The target is a bacterial CBS domain-containing protein.

Target sequence: MLVKDFMKTEFRTVAEAMPIPELAKLFITEKEEGYPVVNAHQEIVGFVTVRDLLQAFLPNYIRNISDFFDYSDNFGYLEIFYMRGRGNLFIVEDIMNYNVLAISGEASLTKALVIMFLNKINTLPVLRGPKILGIIRQRDIISVLFEGS

Starting minibinder sequence: MELVATDEDGSQIWAEMSEDGKTIYAKYVDPDGEIDEFEVDAQEVLDTMPPYVPPPADDDDEDIYQLFNDEEEHLKYGMARIIRLIQRLLRAQ

Backbone model:
């Protein structure tokens, strides 16, 4: 059983330069937990999740930014600028996980699952060279385990 | 200072760690030669970075892709993106 046989090929990518308010609208309307992030050449450069977005609203995420703008240090940098109508200055690159771990479509489904467990992740981008072919999630593997055995 | 990134438009990002390791002195040079200089708390750079995950020692097969399997390159990217963010915010005031 190969990853390419069970991966999702209908998936959205987001640009690394996408403004954060636009990313937030996607999370709300599409109810996805995360998106692969691509550059202008459609090459994967990161992965961004709802958790990444929300983490930027936590206090002390980047204190230097709040000090530059004379804001209270009880707020995260996105919260400060969102409250001032400046949230569009932040882009996906600013919050994404750029340490991307991905897998070949030719890899076994078992290898994908092992990688997910060892690295405590539930989603892997599927690549061929620099090109993203799909995504494989732990929930996509469930149908194989319970329907194909 | 060490050059940590050059962007496609030719802008340059320079950084140097203080002797006590607590401060990063940053310099951004735009394509027109305009310079922004500022300090970043080194711990804040680390706090904004995803964890570095080294590849498995005994399994380096071609089925696994990792954008940063060099800890130094991982750090340089993390520094460059926060410096770029700060510069963008300074210019937007």
């Amino acid at each position: 059983m190969l990853v390419k046989d069970f991966m999702k090929t209908e998936f959205r990518t987001v640009a690394e330069a996408m403004p954060i308010p636009e990313l937030a609208k996607l999370f709300i309307t599409e109810k996805e937990e995360g998106y692969p992030v691509v550059n202008a050449h459609q090459e994967i450069v990161g992965f961004v999740t709802v958790r990444d977005l929300l983490q930027a609203f936590l206090p002390n995420y980047i204190r230097n930014i709040s000090d530059f703008f004379d804001y209270s240090d009880n707020f995260g940098y996105l919260e400060i600028f969102y409250m001032r109508g400046r949230g569009n200055l932040f882009i996906v690159e600013d919050i994404m996980n750029y340490n991307v771990l991905a897998i070949s479509g030719e890899a076994s489904l078992t290898k994908a699952l092992v990688i997910m467990f060892l690295n405590k992740i539930n989603t892997l981008p599927v690549l061929r060279g620099p090109k993203i072919l799909g995504i494989i999630r732990q929930r996509d593997i469930i149908s194989v385990l319970f329907e194909g055995s | 200072m060490e050059l940590v990134a050059t962007d496609e438009d030719g802008s340059q990002i320079w950084a140097e760690m203080s002797e006590d390791g607590k401060t990063i002195y940053a310099k951004y040079v735009d394509p027109d030669g305009e310079i922004d200089e500022f300090e970043v708390d080194a711990q804040e750079v680390l706090d904004t970075m995803p964890p570095y995950v080294p590849p498995p020692a005994d399994d380096d097969d071609e089925d696994i892709y990792q954008l940063f399997n060099d800890e130094e390159e991982h750090l340089k990217y993390g520094m460059a993106r926060i410096i770029r963010l700060i510069q963008r915010l300074l210019r937007a005031q």

All structures and effects described here come from computational prediction, not from measurement.

The first mutant combines E44H and Q66T. Binder E44, in the first helix, lies against target I62, R63 and N64, hydrogen bonding to the backbone of the latter two, while strand residue Q66 rests on target L101. The pair is predicted to be harmless, and the starting design remains the current lead. H44 bonds instead to the backbone of target N60 and Y61, and T66 only grazes the target, suggesting that neither original side chain is essential.

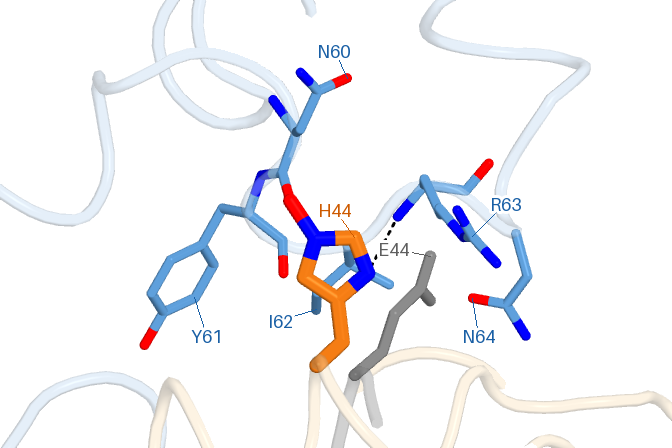
E44H beside target N60 to N64, with the old side chain in gray, the new one in orange and target residues in blue. Here and below, any dashes link polar atoms that lie close in one sampled model; a bond that most other predictions lack is treated as absent in the text.

The next mutant carries Y65L and I86A. Binder Y65 pairs its backbone with target A102 and also contacts I103, S104 and L127, while I86, in the second helix, meets target I65 and F68. These mutations are also predicted to be harmless, though they are not kept. A86 loses steady contact, but L65 retains the backbone pairing and target L127, which may matter more than an aromatic ring.

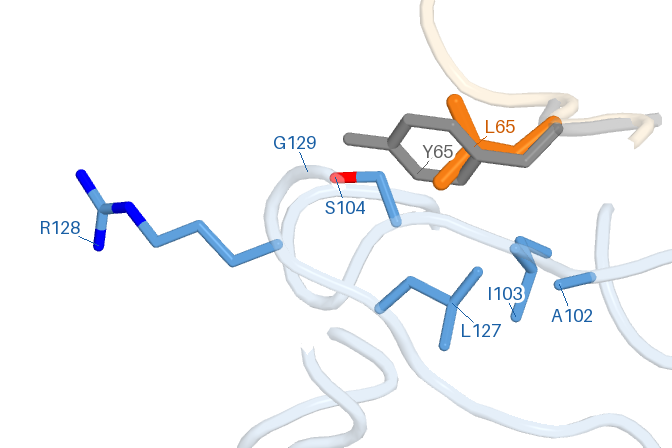
Y65L with target A102 to S104 and L127 to G129.

D61K and G78N alter a binder loop aspartate that forms a salt bridge with target K111 and a helical glycine whose backbone bonds to target Y98. Together they are predicted to be very harmful. The binder can no longer be placed reliably; charge repulsion at position 61 or crowding at 78 could be responsible.

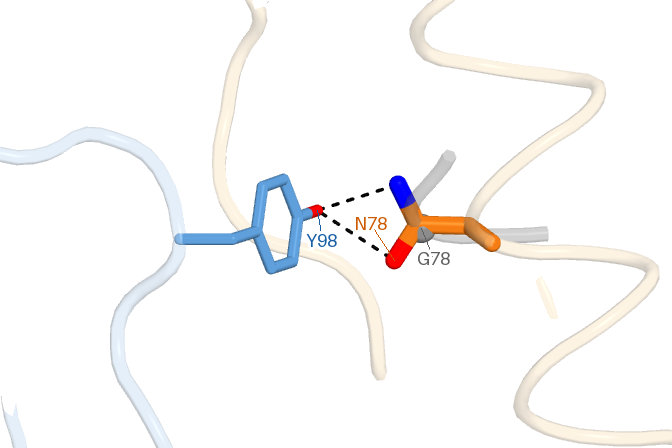
G78N beside target Y98.

F68W and A92R follow. Binder loop residue F68 leans on target Y98, and A92, at the end of the second helix, touches target L89 and bonds through its backbone to target R86. The result is predicted to be harmful. The binder shifts, W68 moves onto target N99, V100 and L101, and R92 loses the backbone bond. The added bulk may be hard to accommodate in the original orientation.

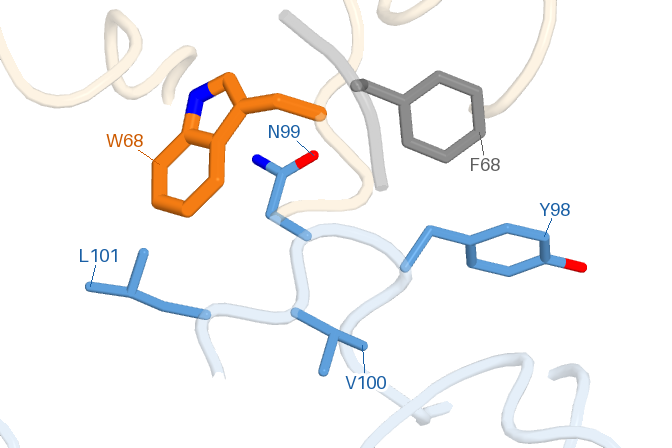
F68W with target Y98 to L101.

T48V is paired with R88V. In the binder's first helix, T48 contacts target I62; in the second, R88 forms a salt bridge with target D94, bonds to the backbone of target L89 and lies along I91. This mutant is predicted to be severely harmful, leaving no dependable binding geometry. Valine cannot make the arginine's polar interactions, a plausible cause, although T48V may contribute.

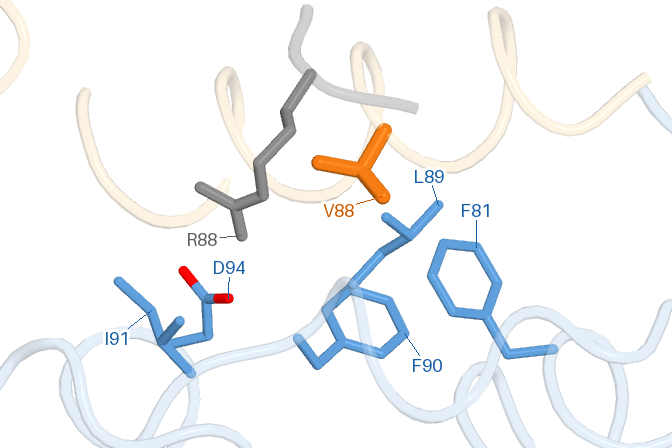
R88V with target F81, L89, F90, I91 and D94.

Y65F and Y77L replace the binder tyrosine beside target A102 and a helical tyrosine that rests on target Y98 and hydrogen bonds to E93. The combination is predicted to be harmful. F65 keeps the tyrosine's contacts, whereas L77 retains only target Y98, and the binder shifts. Losing the bond to target E93 may play a part, but the mutations are not separated.

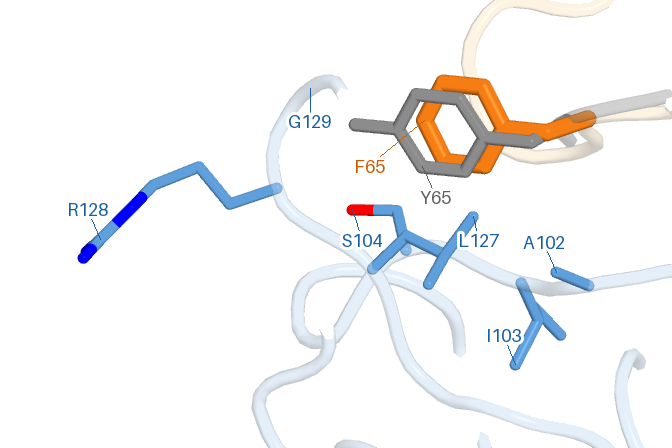
Y65F with target A102 to S104 and L127 to G129.

Y77K and R84K change two binder helix residues that engage target E93, by a hydrogen bond and a salt bridge respectively. They are predicted to be helpful, and this mutant becomes the current lead. Both lysines form salt bridges with target E93, and K77 still lies against Y98. Extra positive charge probably suits this acidic patch.

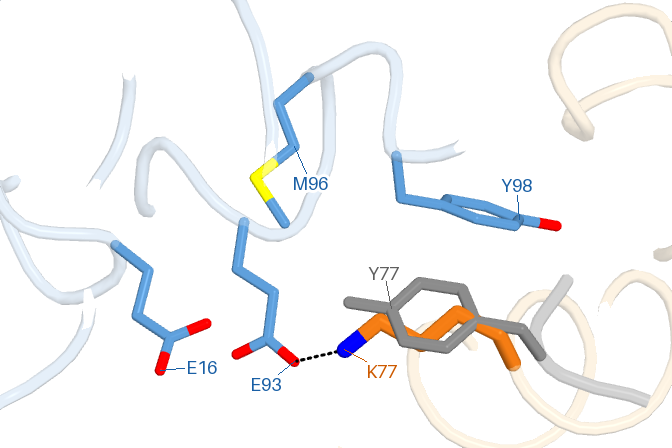
Y77K with target E16, E93, M96 and Y98.

F68V and I86Q come next. In the current lead, binder F68 contacts target Y98, while I86 only brushes target F68. This pair is predicted to be helpful and is carried forward. V68 sits against target N99 and bonds to it through the backbone, Q86 makes marginal contact with target N64, and binder K77 loses its salt bridge. A smaller residue at 68 may let the loop settle closer, though either mutation could supply the gain.

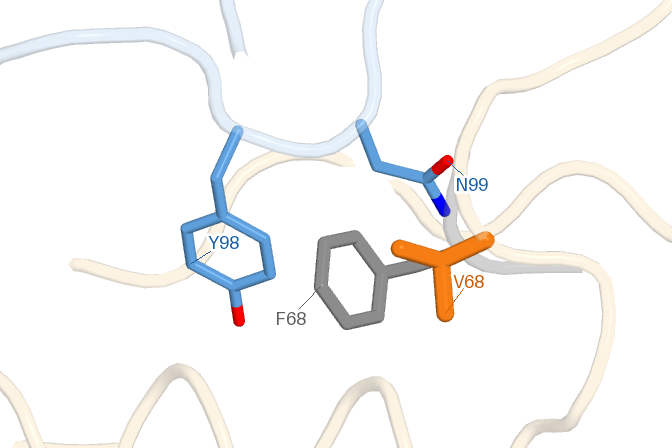
F68V with target Y98 and N99.

R81K and R88Q replace two arginines of the second helix. Binder R81 bonds to the backbone of target E93 and M96 and lies against D94 and Y98, while R88 bridges to target D94. The prediction is that they are very harmful. No reliable complex emerges, perhaps because both positions lose a guanidinium group, which can donate several hydrogen bonds at once.

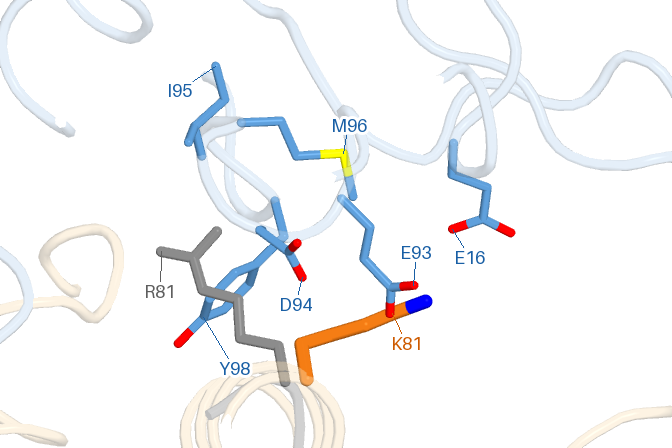
R81K, laid onto the earlier design's pose, with target E16, E93 to M96 and Y98.

R81K is then combined with R88K, changing the same binder arginines on either side of target D94. This mutant is predicted to be harmful, though less so. K81 bonds to the backbone of target I95 and M96 and leaves Y98, while K88 preserves the salt bridge. Only position 88 differs from the previous mutant, so positive charge there appears to matter, yet two lysines do not match two arginines.

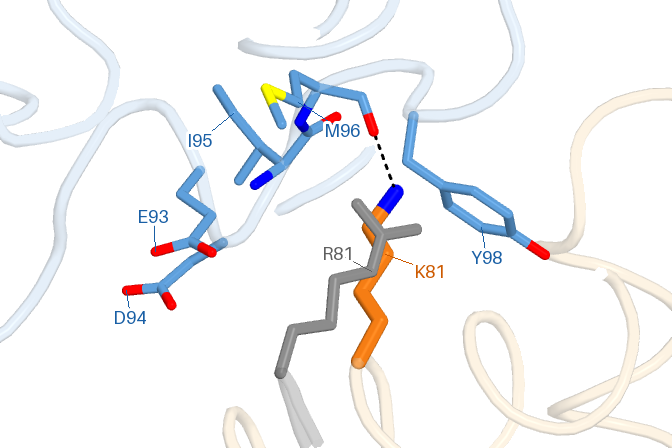
R81K with target E93 to M96 and Y98.

The following mutant carries D60Y, G78K and L89F. Binder loop residue D60 has no steady partner, G78 bonds to target Y98, and helical L89 sits among target F68, L89 and F90. The set is predicted to be strongly harmful. Y60 stays free, K78 keeps the backbone bond, and F89 trades the leucine's partners for target F81, while binder P50 loses target N97 and Y98. Larger residues at 78 or 89 may disturb how the helix seats.

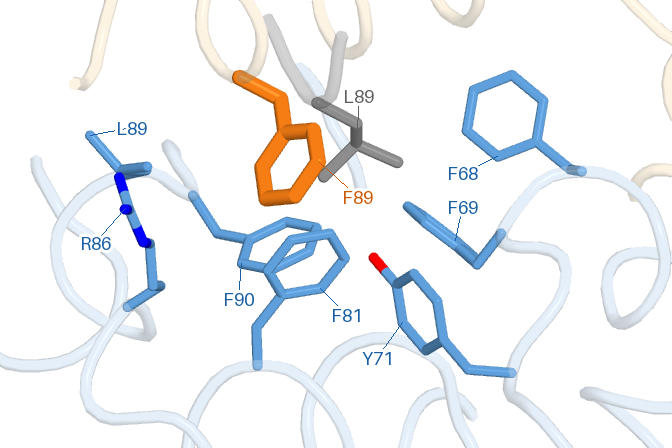
L89F with target F68, F69, Y71, F81, R86, L89 and F90.

L67F and H74N alter a binder loop leucine nestled against target I44, V45 and V100 and a helical histidine that contacts and bonds to target Y98 and N99. They are predicted to be harmful. F67 exchanges target V45 for L127, and N74 keeps the hydrogen bonds but loses the ring's close packing. Either change could loosen the fit.

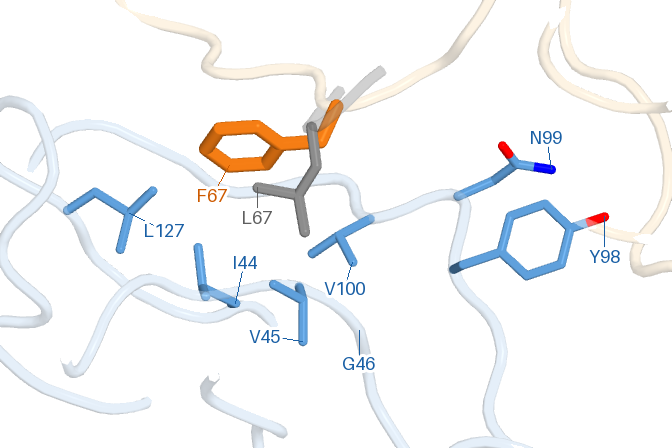
L67F with target I44 to G46, Y98 to V100 and L127.

D41Y, D47N and K77M are made together. Binder strand residue D41 forms a salt bridge with target R63, helical D47 skims target Y61 and R63, and K77 rests on target Y98. The trio is predicted to be harmless, and the current lead stays. Y41 loses contact, N47 grazes target N60 and M77 still covers Y98, so these charges seem dispensable here.

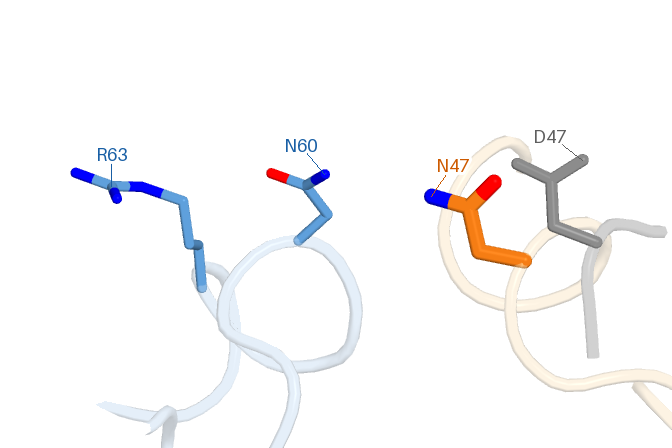
D47N with target N60 and R63.

Another mutant combines E44W, E62S and Q66N. Binder E44 contacts target I62 to N64, loop residue E62 has no steady partner, and Q66 lies against target N99 and L101. These mutations are predicted to be helpful, giving a new current lead. W44 and S62 make no lasting contact, while N66 and the backbone of binder V53 hydrogen bond to target N99, and V68 loses its own bond. That rearrangement may explain the gain, but no single mutation can be credited.

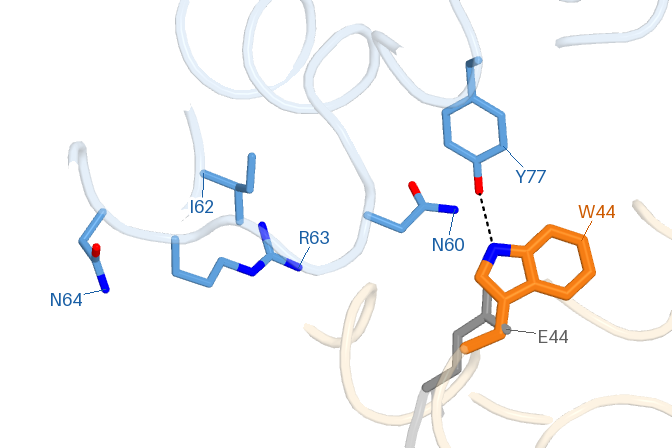
E44W with target N60, I62, R63, N64 and Y77.

H74F and L85A both fall in the binder's second helix, where H74 meets target Y98 and N99 and L85 meets F90 and D94. Their effect is predicted to be harmful. F74 keeps the histidine's contacts, but A85 no longer reaches target F90, and binder N66 loses its hydrogen bond. Reduced hydrophobic burial is one possible cause.

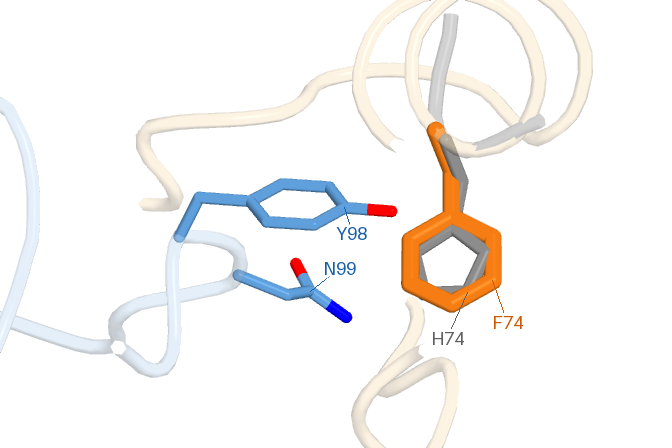
H74F with target Y98 and N99.

L67V and R88H change the binder leucine that pairs with the backbone of target V100 and the arginine that bridges to target D94. They are predicted to be highly harmful. V67 keeps the leucine's contacts, whereas H88 merely touches target L89 and F90, and the binder shifts. The lost polar bonds at 88 are a likely cause, consistent with the other replacements there.

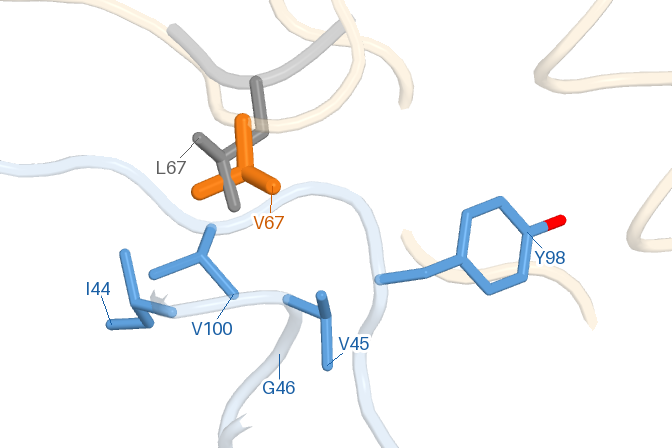
L67V with target I44 to G46, Y98 and V100.

P50L and Y52Q lie in the loop after the binder's first helix, where P50 rests on target N97 and Y98 and Y52 grazes N99. This mutant is predicted to be very harmful. Both new residues keep similar contacts, but binder V53 and N66 lose their bonds to target N99. Proline may help hold this loop in shape.

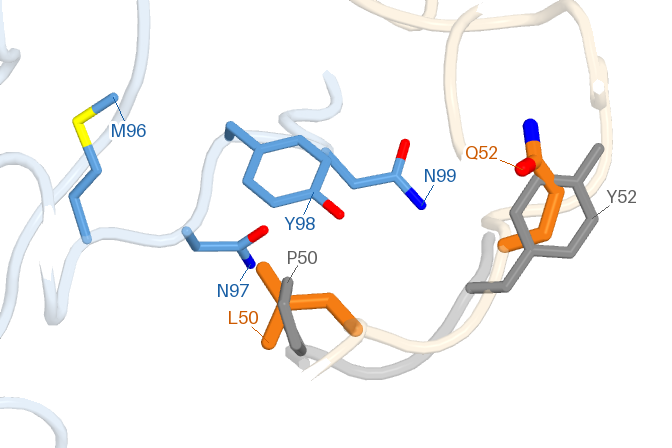
P50L and Y52Q with target M96 to N99.

The best design carries E44W, E62S, Q66N, F68V, Y77K, R84K and I86Q, and is predicted to be far better than the start, with a confidently modelled interface.

Final sequence: MELVATDEDGSQIWAEMSEDGKTIYAKYVDPDGEIDEFEVDAQWVLDTMPPYVPPPADDDDSDIYNLVNDEEEHLKKGMARIIKLQQRLLRAQ

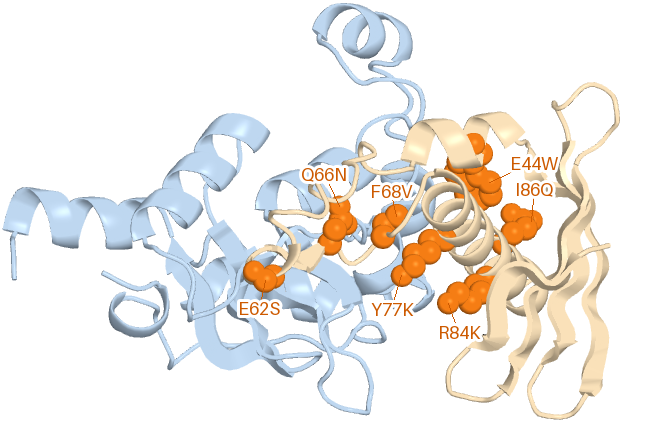
The final complex, with the target in pale blue, the binder in pale orange and side chains that differ from the start as orange spheres.

The predictions favor a binder that pairs its backbone with target V100, A102 and S104, using an acidic residue at 63 near target K111, a hydrophobic residue at 65 and leucine at 67. Around target Y98 and N99, they favor proline at binder position 50, asparagine at 66, valine at 68, histidine at 74 and glycine at 78. The second helix does best with lysines at 77 and 84, arginines at 81 and 88 facing target E93 and D94 and the nearby backbone, and leucines at 85 and 89 against target F90. Binder positions 44 and 86 tolerate varied side chains. Because mutations were tested in groups, individual preferences remain inferences, but the predictions argue most against replacing binder R88, enlarging G78 or disturbing the loop at P50.